The target is a YwbE family protein from Algoriphagus, or one domain of it: MDRKTLPGNIRKNIQIGDEVTIVQKHHQRSGELTEGFVKRILTSSPSHPHGIKVMLDTGEVGRVKEVFPEED

The starting binder is an antibody Fv: VH: QVQLVQSGAEVKKPGASVKVSCKASGYTISRYEMNWMRQAPGQGLEWMGWILLQHDITKYADKFQGRVTFTLDTSISTAYMELSRLRSDDTAVYYCAREPTIRGYPLAYWGQGTLVTVSS VL: DVVMTQSPLSLPVTLGQPASISCRSSQSLLTSNGDTLLHWYLQKPGQSPQLLIYKASNRASGVPDRFSGSGSGTDFTLKISRVEAEDVGVYYCMQTLQAPFTFGQGTKLEIK

A model of the two together, with the target as the first chain:
Amino acid sequence: MDRKTLPGNIRKNIQIGDEVTIVQKHHQRSGELTEGFVKRILTSSPSHPHGIKVMLDTGEVGRVKEVFPEED
Amino acid sequence: QVQLVQSGAEVKKPGASVKVSCKASGYTISRYEMNWMRQAPGQGLEWMGWILLQHDITKYADKFQGRVTFTLDTSISTAYMELSRLRSDDTAVYYCAREPTIRGYPLAYWGQGTLVTVSS
Amino acid sequence: DVVMTQSPLSLPVTLGQPASISCRSSQSLLTSNGDTLLHWYLQKPGQSPQLLIYKASNRASGVPDRFSGSGSGTDFTLKISRVEAEDVGVYYCMQTLQAPFTFGQGTKLEIK
Repeated sequence: MDRKTLPGNIRKNIQIGDEVTIVQKHHQRSGELTEGFVKRILTSSPSHPHGIKVMLDTGEVGRVKEVFPEED
Repeated sequence: QVQLVQSGAEVKKPGASVKVSCKASGYTISRYEMNWMRQAPGQGLEWMGWILLQHDITKYADKFQGRVTFTLDTSISTAYMELSRLRSDDTAVYYCAREPTIRGYPLAYWGQGTLVTVSS
Repeated sequence: DVVMTQSPLSLPVTLGQPASISCRSSQSLLTSNGDTLLHWYLQKPGQSPQLLIYKASNRASGVPDRFSGSGSGTDFTLKISRVEAEDVGVYYCMQTLQAPFTFGQGTKLEIK
């Protein structure tokens, strides 16, 4: 099943409640991804080269890699 | 059980600073957002910002940016809000509040409030 | 910023009668996973605010079932089916969709 994804480096692609993958600070070398739902959007600028920083509703913080937005 | 106990009332002159404490028990203070609100006499509630020390994140409402600082001292489980360059319209009751672990269940635990009076 | 507008601002009610408080947001408070980030608080005289309703319609622990919340999107209602003396105070709606988190102006409920 192909899920449409958006890049995580543009803030307008990300809404509170979106399903995303993030890279946490301690996973930056490994690239390990953490999947979850956005609770907070922490980057105020419209974009960031390493991804928009978010907090997941389970408490993890990291830079968004992929966004899985709701489809019509 | 989560409890938030704030420091006592303060009287300050215009131009001074105030530092309100909020001692937490029943949880690890650095792991949860600590929010600060205030309420001027006879007025509504106003959100000032929050701090989450675990991830080195602090968010201030624009109105207070440059005058307010949030800190935590984890060794005594205490959060602090410091407001500088006080004006008479900073007279208010200041509250700390923490959200619970339940997703989307904000600000269920409030301190008792700290009255700060700014008068010449 | 998300503007929260309450009505009425003053609400005198006869004991035992129903009461209804409206709250409007300047933008939708609905998240993409279906949560509505609108909450209701009661501040009794001389006390800190206490959470009544979270996510538009869920009663907080210990809140009597005479309190109910409804609405989605931008229009929300708090209802008290039968007002009791202990319900006196100022009611606030609050949004937590985005910073700055914002409150309505408050609705002062008084027994008449």

The site comprises target strand residues G17, D18, F37, V38, K39, R40, M55, G59 and V61, and loop residues Q15, I16, L42, D57, T58 and E70. The starting Fv cannot be placed on the target with confidence. Numbering is sequential along each chain and follows no antibody scheme. All structures, gains, losses and ties are computed rather than measured.

## Mutant 1

Swap in heavy-chain I57→T + heavy-chain E99→W + light-chain N33→V and the Fv ends up a weaker predicted binder than the start. Neither version has a reliable placement, so contacts cannot explain the loss. The start remains the working design.

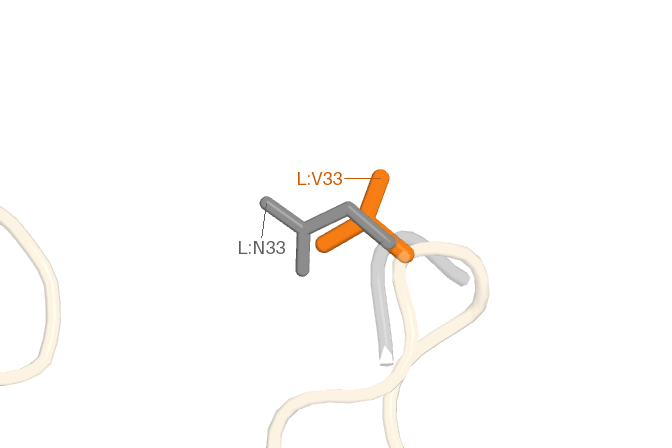
Light-chain N33→V, with the old side chain gray and the new one orange; target residues, blue in close-ups, are too distant to draw here. Dashes in these pictures mark polar contacts in a single prediction; the discussion ignores those that don't recur across predictions.

## Mutant 2

With heavy-chain E33→Y + E99→Q, predicted binding weakens. Removing negative charge may reduce attraction to basic target residues, but no trustworthy complex supports this inference. Neither mutation is kept.

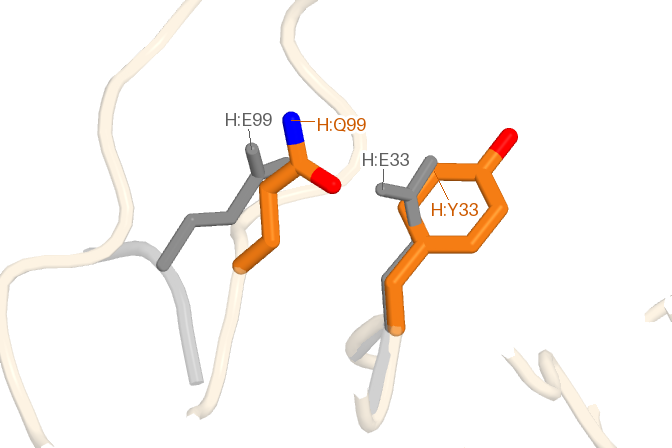
Heavy-chain E33→Y + E99→Q, with no target residue near enough to draw.

## Mutant 3

Heavy-chain R31→K + R103→S is computationally classed as affinity-enhancing and becomes the working design. The Fv now takes a defined position on the target. Neither heavy-chain K31 in CDR-H1 nor heavy-chain S103 in CDR-H3 touches the target consistently, so their contacts leave the gain unexplained.

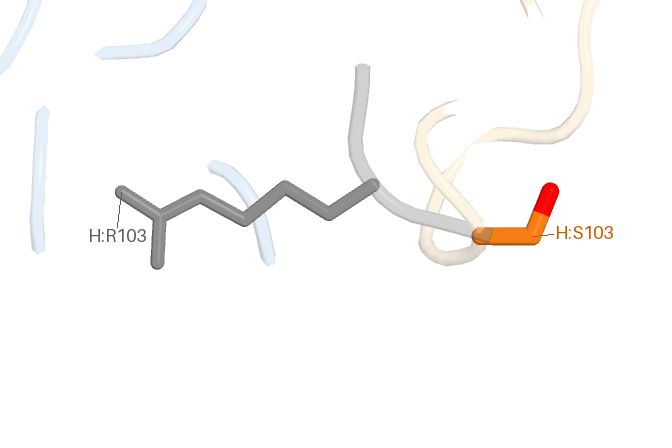
Heavy-chain R103→S, with no target residue in drawing range.

## Mutant 4

Our model estimates that light-chain T31→Q + F101→W diminishes binding. In the working design, light-chain T31 in CDR-L1 rests against target I16, and light-chain F101 in CDR-L3 against target R40. The mutant has no dependable placement, possibly because a larger side chain crowds either spot, and is discarded.

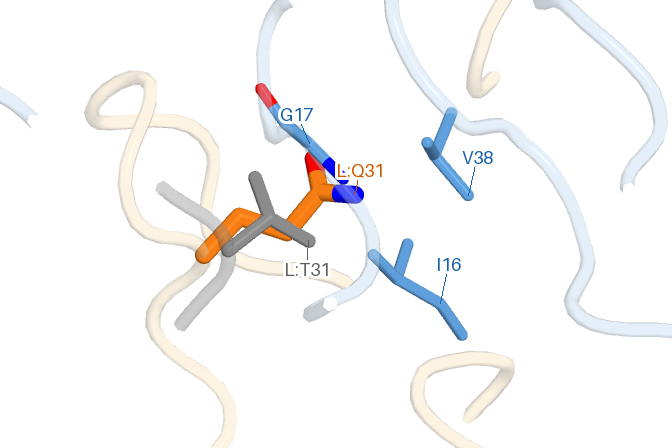
Light-chain T31→Q with target I16, G17 and V38.

## Mutant 5

Assuming the binder acquires light-chain S32→H + N33→F, the modelled complex is far less stable. Light-chain S32 originally pairs its backbone with that of target I16, lies against G17 and D18, and hydrogen-bonds to D18. Light-chain N33 also meets target G17. So close an approach probably leaves little room for rings. The mutant's orientation is uncertain, and it is dropped.

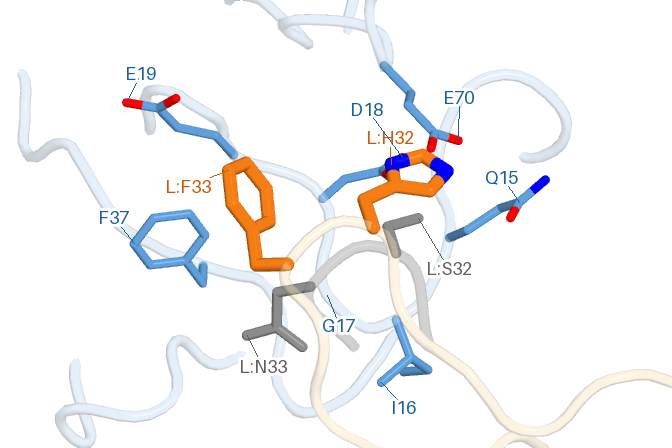
Light-chain S32→H + N33→F with target residues including I16, G17, D18 and F37.

## Mutant 6

Heavy-chain W50→L + heavy-chain T101→V + light-chain N33→H is expected to weaken binding. Beforehand, heavy-chain W50 in CDR-H2 lies against target R40 and L42, light-chain N33 meets target G17, and heavy-chain T101 has no regular partner. Losing the broad indole surface may matter, but the mutant cannot be placed reliably and no mutation is isolated. The working design stands.

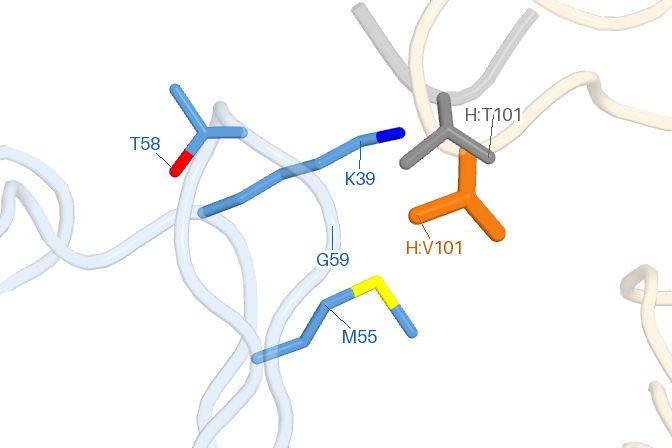
Heavy-chain T101→V with target K39, M55, T58 and G59.

## Mutant 7

Swap in heavy-chain I57→M + light-chain N33→T + light-chain T96→A and the Fv ends up a much weaker predicted binder. In the working design, heavy-chain I57 covers hydrophobic target L42 and V61, light-chain N33 meets target G17, and light-chain T96 grazes target R40. The mutant yields no credible complex to explain the loss and is set aside.

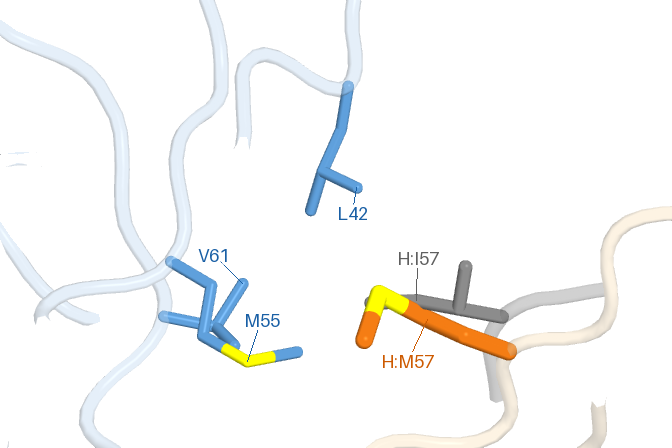
Heavy-chain I57→M with target L42, M55 and V61.

## Mutant 8

With heavy-chain I57→L + P100→A, predicted binding improves, and both mutations are carried forward. Heavy-chain L57 retains contact with target L42 but not V61, while heavy-chain A100, like the proline, has no steady partner.

The new interactions lie elsewhere. Heavy-chain E33 gains a salt bridge to target K39, and heavy-chain Y105 hydrogen-bonds to the backbone and side chain of target D57. Removing proline may let CDR-H3 settle differently, although the mutations' effects cannot be separated.

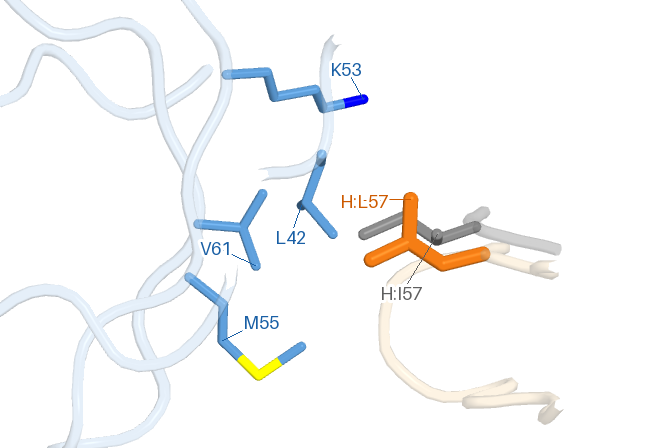
Heavy-chain I57→L with target L42, K53, M55 and V61.

## Mutant 9

Heavy-chain E33→D + light-chain T31→N is computationally classed as strongly affinity-reducing. Heavy-chain E33 originally forms salt bridges with target K39 and R40, and light-chain T31 contacts target I16. Aspartate keeps the charge with less reach, and asparagine may suit the hydrophobic isoleucine poorly. Both explanations are tentative because the mutant's placement is uncertain. It is not kept.

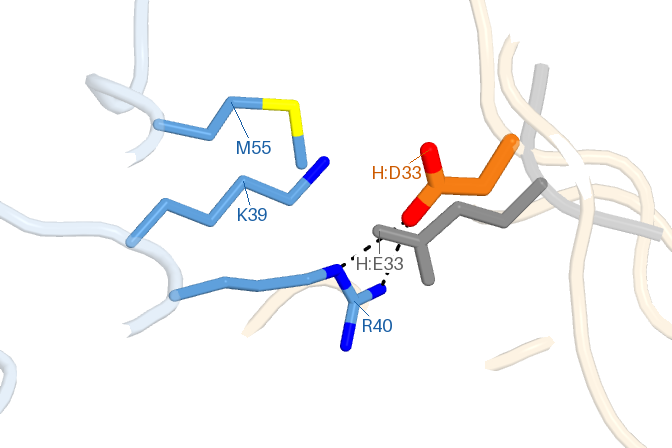
Heavy-chain E33→D with target K39, R40 and M55.

## Mutant 10

Our model estimates that heavy-chain E33→W + light-chain T96→Y + light-chain F101→G greatly diminishes binding. All three original residues meet target R40, through a salt bridge, a glancing contact and aromatic packing, respectively. Removing the acid and phenyl ring while adding bulk plausibly disrupts the arginine's surroundings. No reliable binding mode remains, and the working design is unchanged.

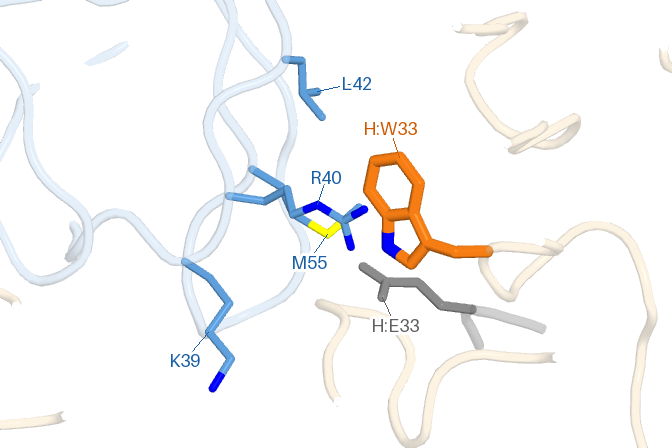
Heavy-chain E33→W with target K39, R40, L42 and M55.

## Mutant 11

Assuming the binder acquires heavy-chain T101→S + G104→A + P106→E, the modelled complex is far more stable. This becomes the working design. None of these CDR-H3 positions has a steady target contact beforehand. Now heavy-chain S101 brushes target K39, and the backbones of heavy-chain A104 and I102 hydrogen-bond to that lysine. Heavy-chain S103 settles against target D57, and heavy-chain Y105 against target I16.

In exchange, heavy-chain E33 loses its bridge to target K39, and heavy-chain Y105 its hydrogen bonds to target D57. The loop appears to reorganize around the lysine, whose ammonium group suits backbone carbonyls. Heavy-chain E106 has no persistent contact but may add longer-range attraction. No single mutation can be credited.

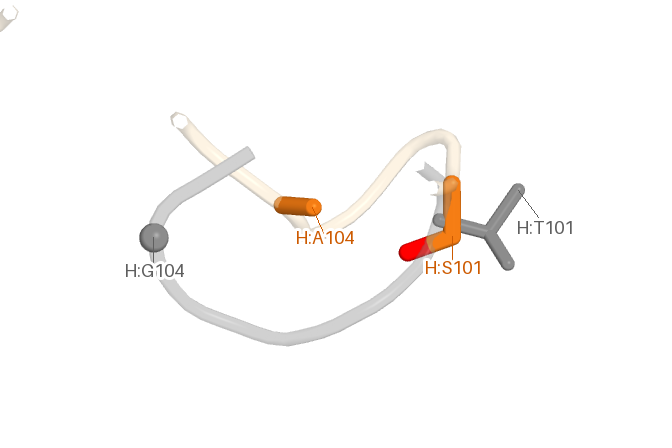
Heavy-chain G104→A + T101→S, with no target residue close enough to show.

## Mutant 12

Heavy-chain S103→R + Y105→H is expected to leave binding about as is. Heavy-chain R103 keeps the contact with target D57 and adds a salt bridge to it. Heavy-chain H105 stays against target K39 but loses I16. The gain and loss may cancel, and neither mutation is adopted.

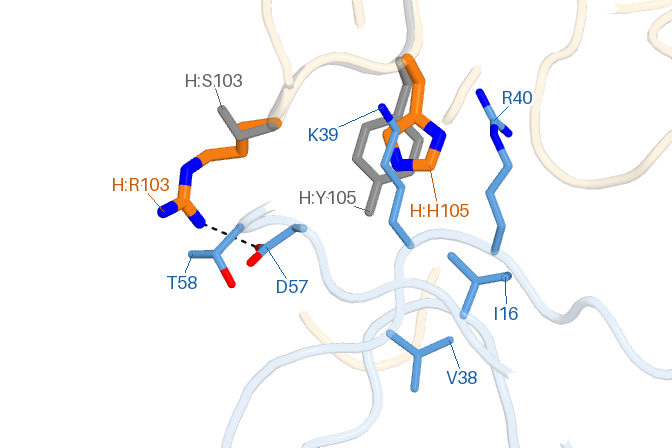
Heavy-chain Y105→H + S103→R with target residues including I16, K39 and D57.

## Mutant 13

Swap in heavy-chain E33→D + light-chain S32→Y and the Fv ends up a far weaker predicted binder. Heavy-chain D33 preserves the salt bridge to target R40, which heavy-chain E99 now also engages. Light-chain Y32 keeps the backbone pairing with target I16 and leans on Q15, but loses serine's other hydrogen bonds to the target I16–D18 backbone and D18 side chain. That loss is a likely cause, though the shorter acid may contribute. The mutant is discarded.

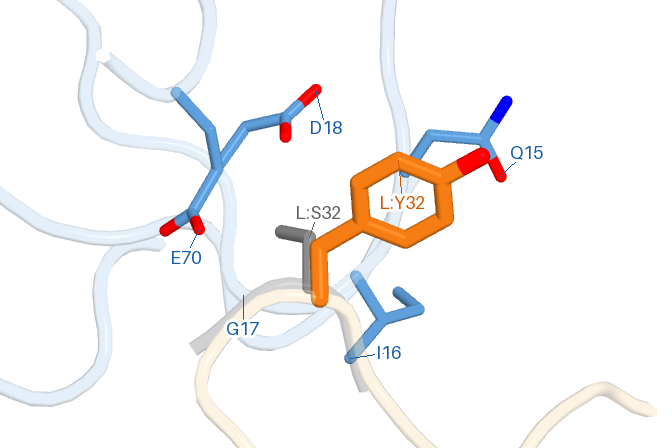
Light-chain S32→Y with target Q15, I16, G17, D18 and E70.

## Mutant 14

With heavy-chain E33→Q + heavy-chain L57→G + light-chain N33→M, predicted binding weakens. Neutral heavy-chain Q33 loses the salt bridge and only skims target R40 and M55. Heavy-chain G57 scarcely reaches target L42, whereas light-chain M33 preserves contact with target G17 and F37.

Nearby, heavy-chain L52 leaves target M55, heavy-chain H55 trades a hydrogen bond to target G59 for one to K53, and light-chain S32 loses a hydrogen bond to target I16 while settling against G17 and D18. Lost charge pairing and hydrophobic contact plausibly explain the decline. The working design stands.

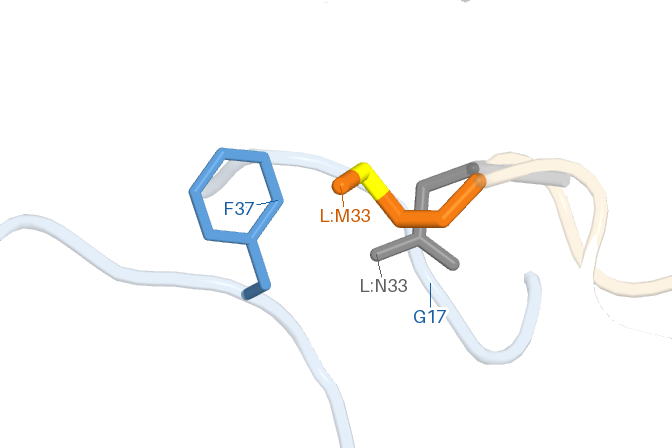
Light-chain N33→M with target G17 and F37.

## Mutant 15

Heavy-chain I102→Y + light-chain S32→Q is computationally classed as affinity-reducing. Heavy-chain Y102 retains the backbone hydrogen bond to target K39 and adds contact with T58. Light-chain Q32 still pairs with the target I16 backbone, hydrogen-bonds to Q15 and lies against Q15, G17 and D18, but lacks serine's other hydrogen bonds. Heavy-chain S103 and Y105 also lose target D57 and I16, respectively. The added contacts apparently do not compensate, and the mutant is dropped.

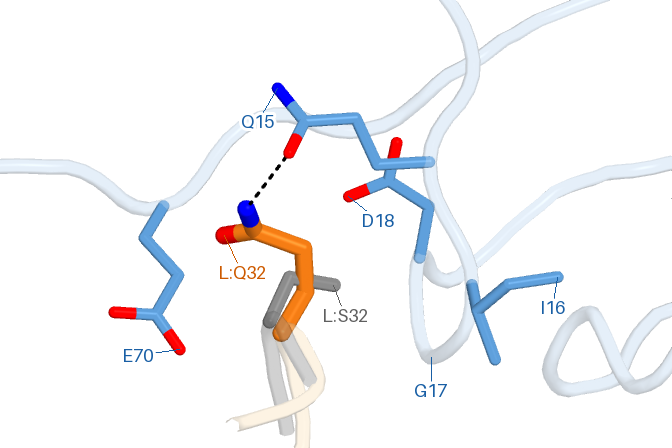
Light-chain S32→Q with target Q15, I16, G17, D18 and E70.

## Mutant 16

Our model estimates that heavy-chain E99→Y + light-chain T96→I diminishes binding. The heavy-chain mutation replaces a salt bridge to target K39 with a hydrogen bond to R40. Light-chain I96 grazes target R40 as threonine does, so the lost charge pair is the likelier cause. Neither mutation is kept.

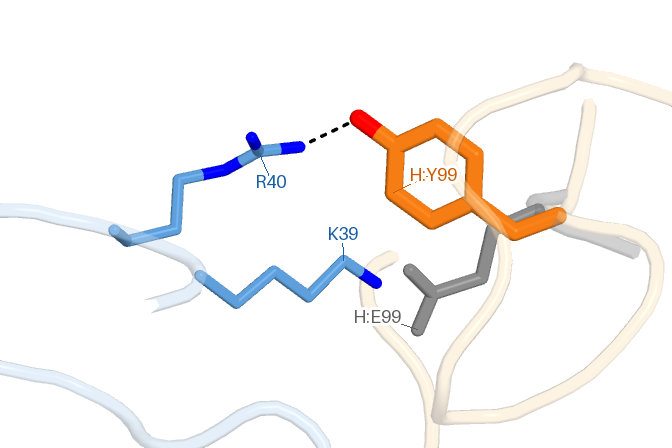
Heavy-chain E99→Y with target K39 and R40.

## Final design

The best design is mutant 11, predicted to bind far better than the start through a confidently modelled interface. It carries heavy-chain R31→K + I57→L + P100→A + T101→S + R103→S + G104→A + P106→E and the original light chain.

Final sequence: VH: QVQLVQSGAEVKKPGASVKVSCKASGYTISKYEMNWMRQAPGQGLEWMGWILLQHDLTKYADKFQGRVTFTLDTSISTAYMELSRLRSDDTAVYYCAREASISAYELAYWGQGTLVTVSS VL: DVVMTQSPLSLPVTLGQPASISCRSSQSLLTSNGDTLLHWYLQKPGQSPQLLIYKASNRASGVPDRFSGSGSGTDFTLKISRVEAEDVGVYYCMQTLQAPFTFGQGTKLEIK

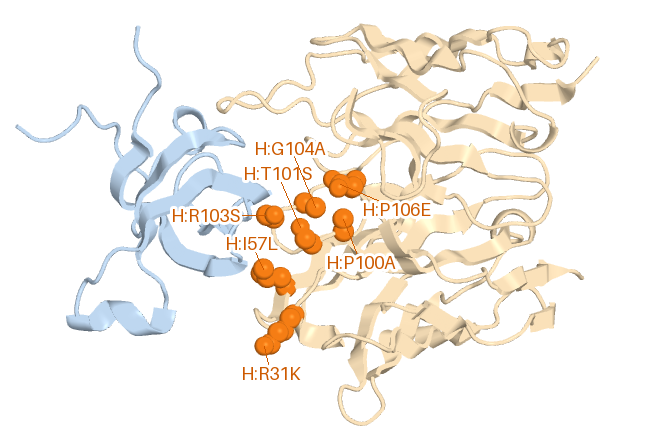
The final complex, with the target pale blue, the binder pale orange and side chains that differ from the start as orange spheres.

The predictions favor glutamates facing the target's basic pair, with heavy-chain E33 at target R40 and heavy-chain E99 at target K39. They also favor a CDR-H3 that offers this lysine the backbone of heavy-chain residues 102 and 104. At light-chain position 32, they prefer serine, small enough to hydrogen-bond closely along target I16–D18.

Largely hydrophobic packing surrounds these polar contacts. Heavy-chain W50 and L57 meet target L42, heavy-chain L52 and H55 meet target M55 and V61, respectively, and light-chain F101 lies along target R40. Heavy-chain Y105 and light-chain T31 and L97 gather around target I16.

The predictions disfavor shortening or neutralizing heavy-chain E33, neutralizing heavy-chain E99, enlarging light-chain S32, replacing its neighbors T31 and N33, or trimming the side chains that cover target L42. Each of these trends rests on mutations made in combination.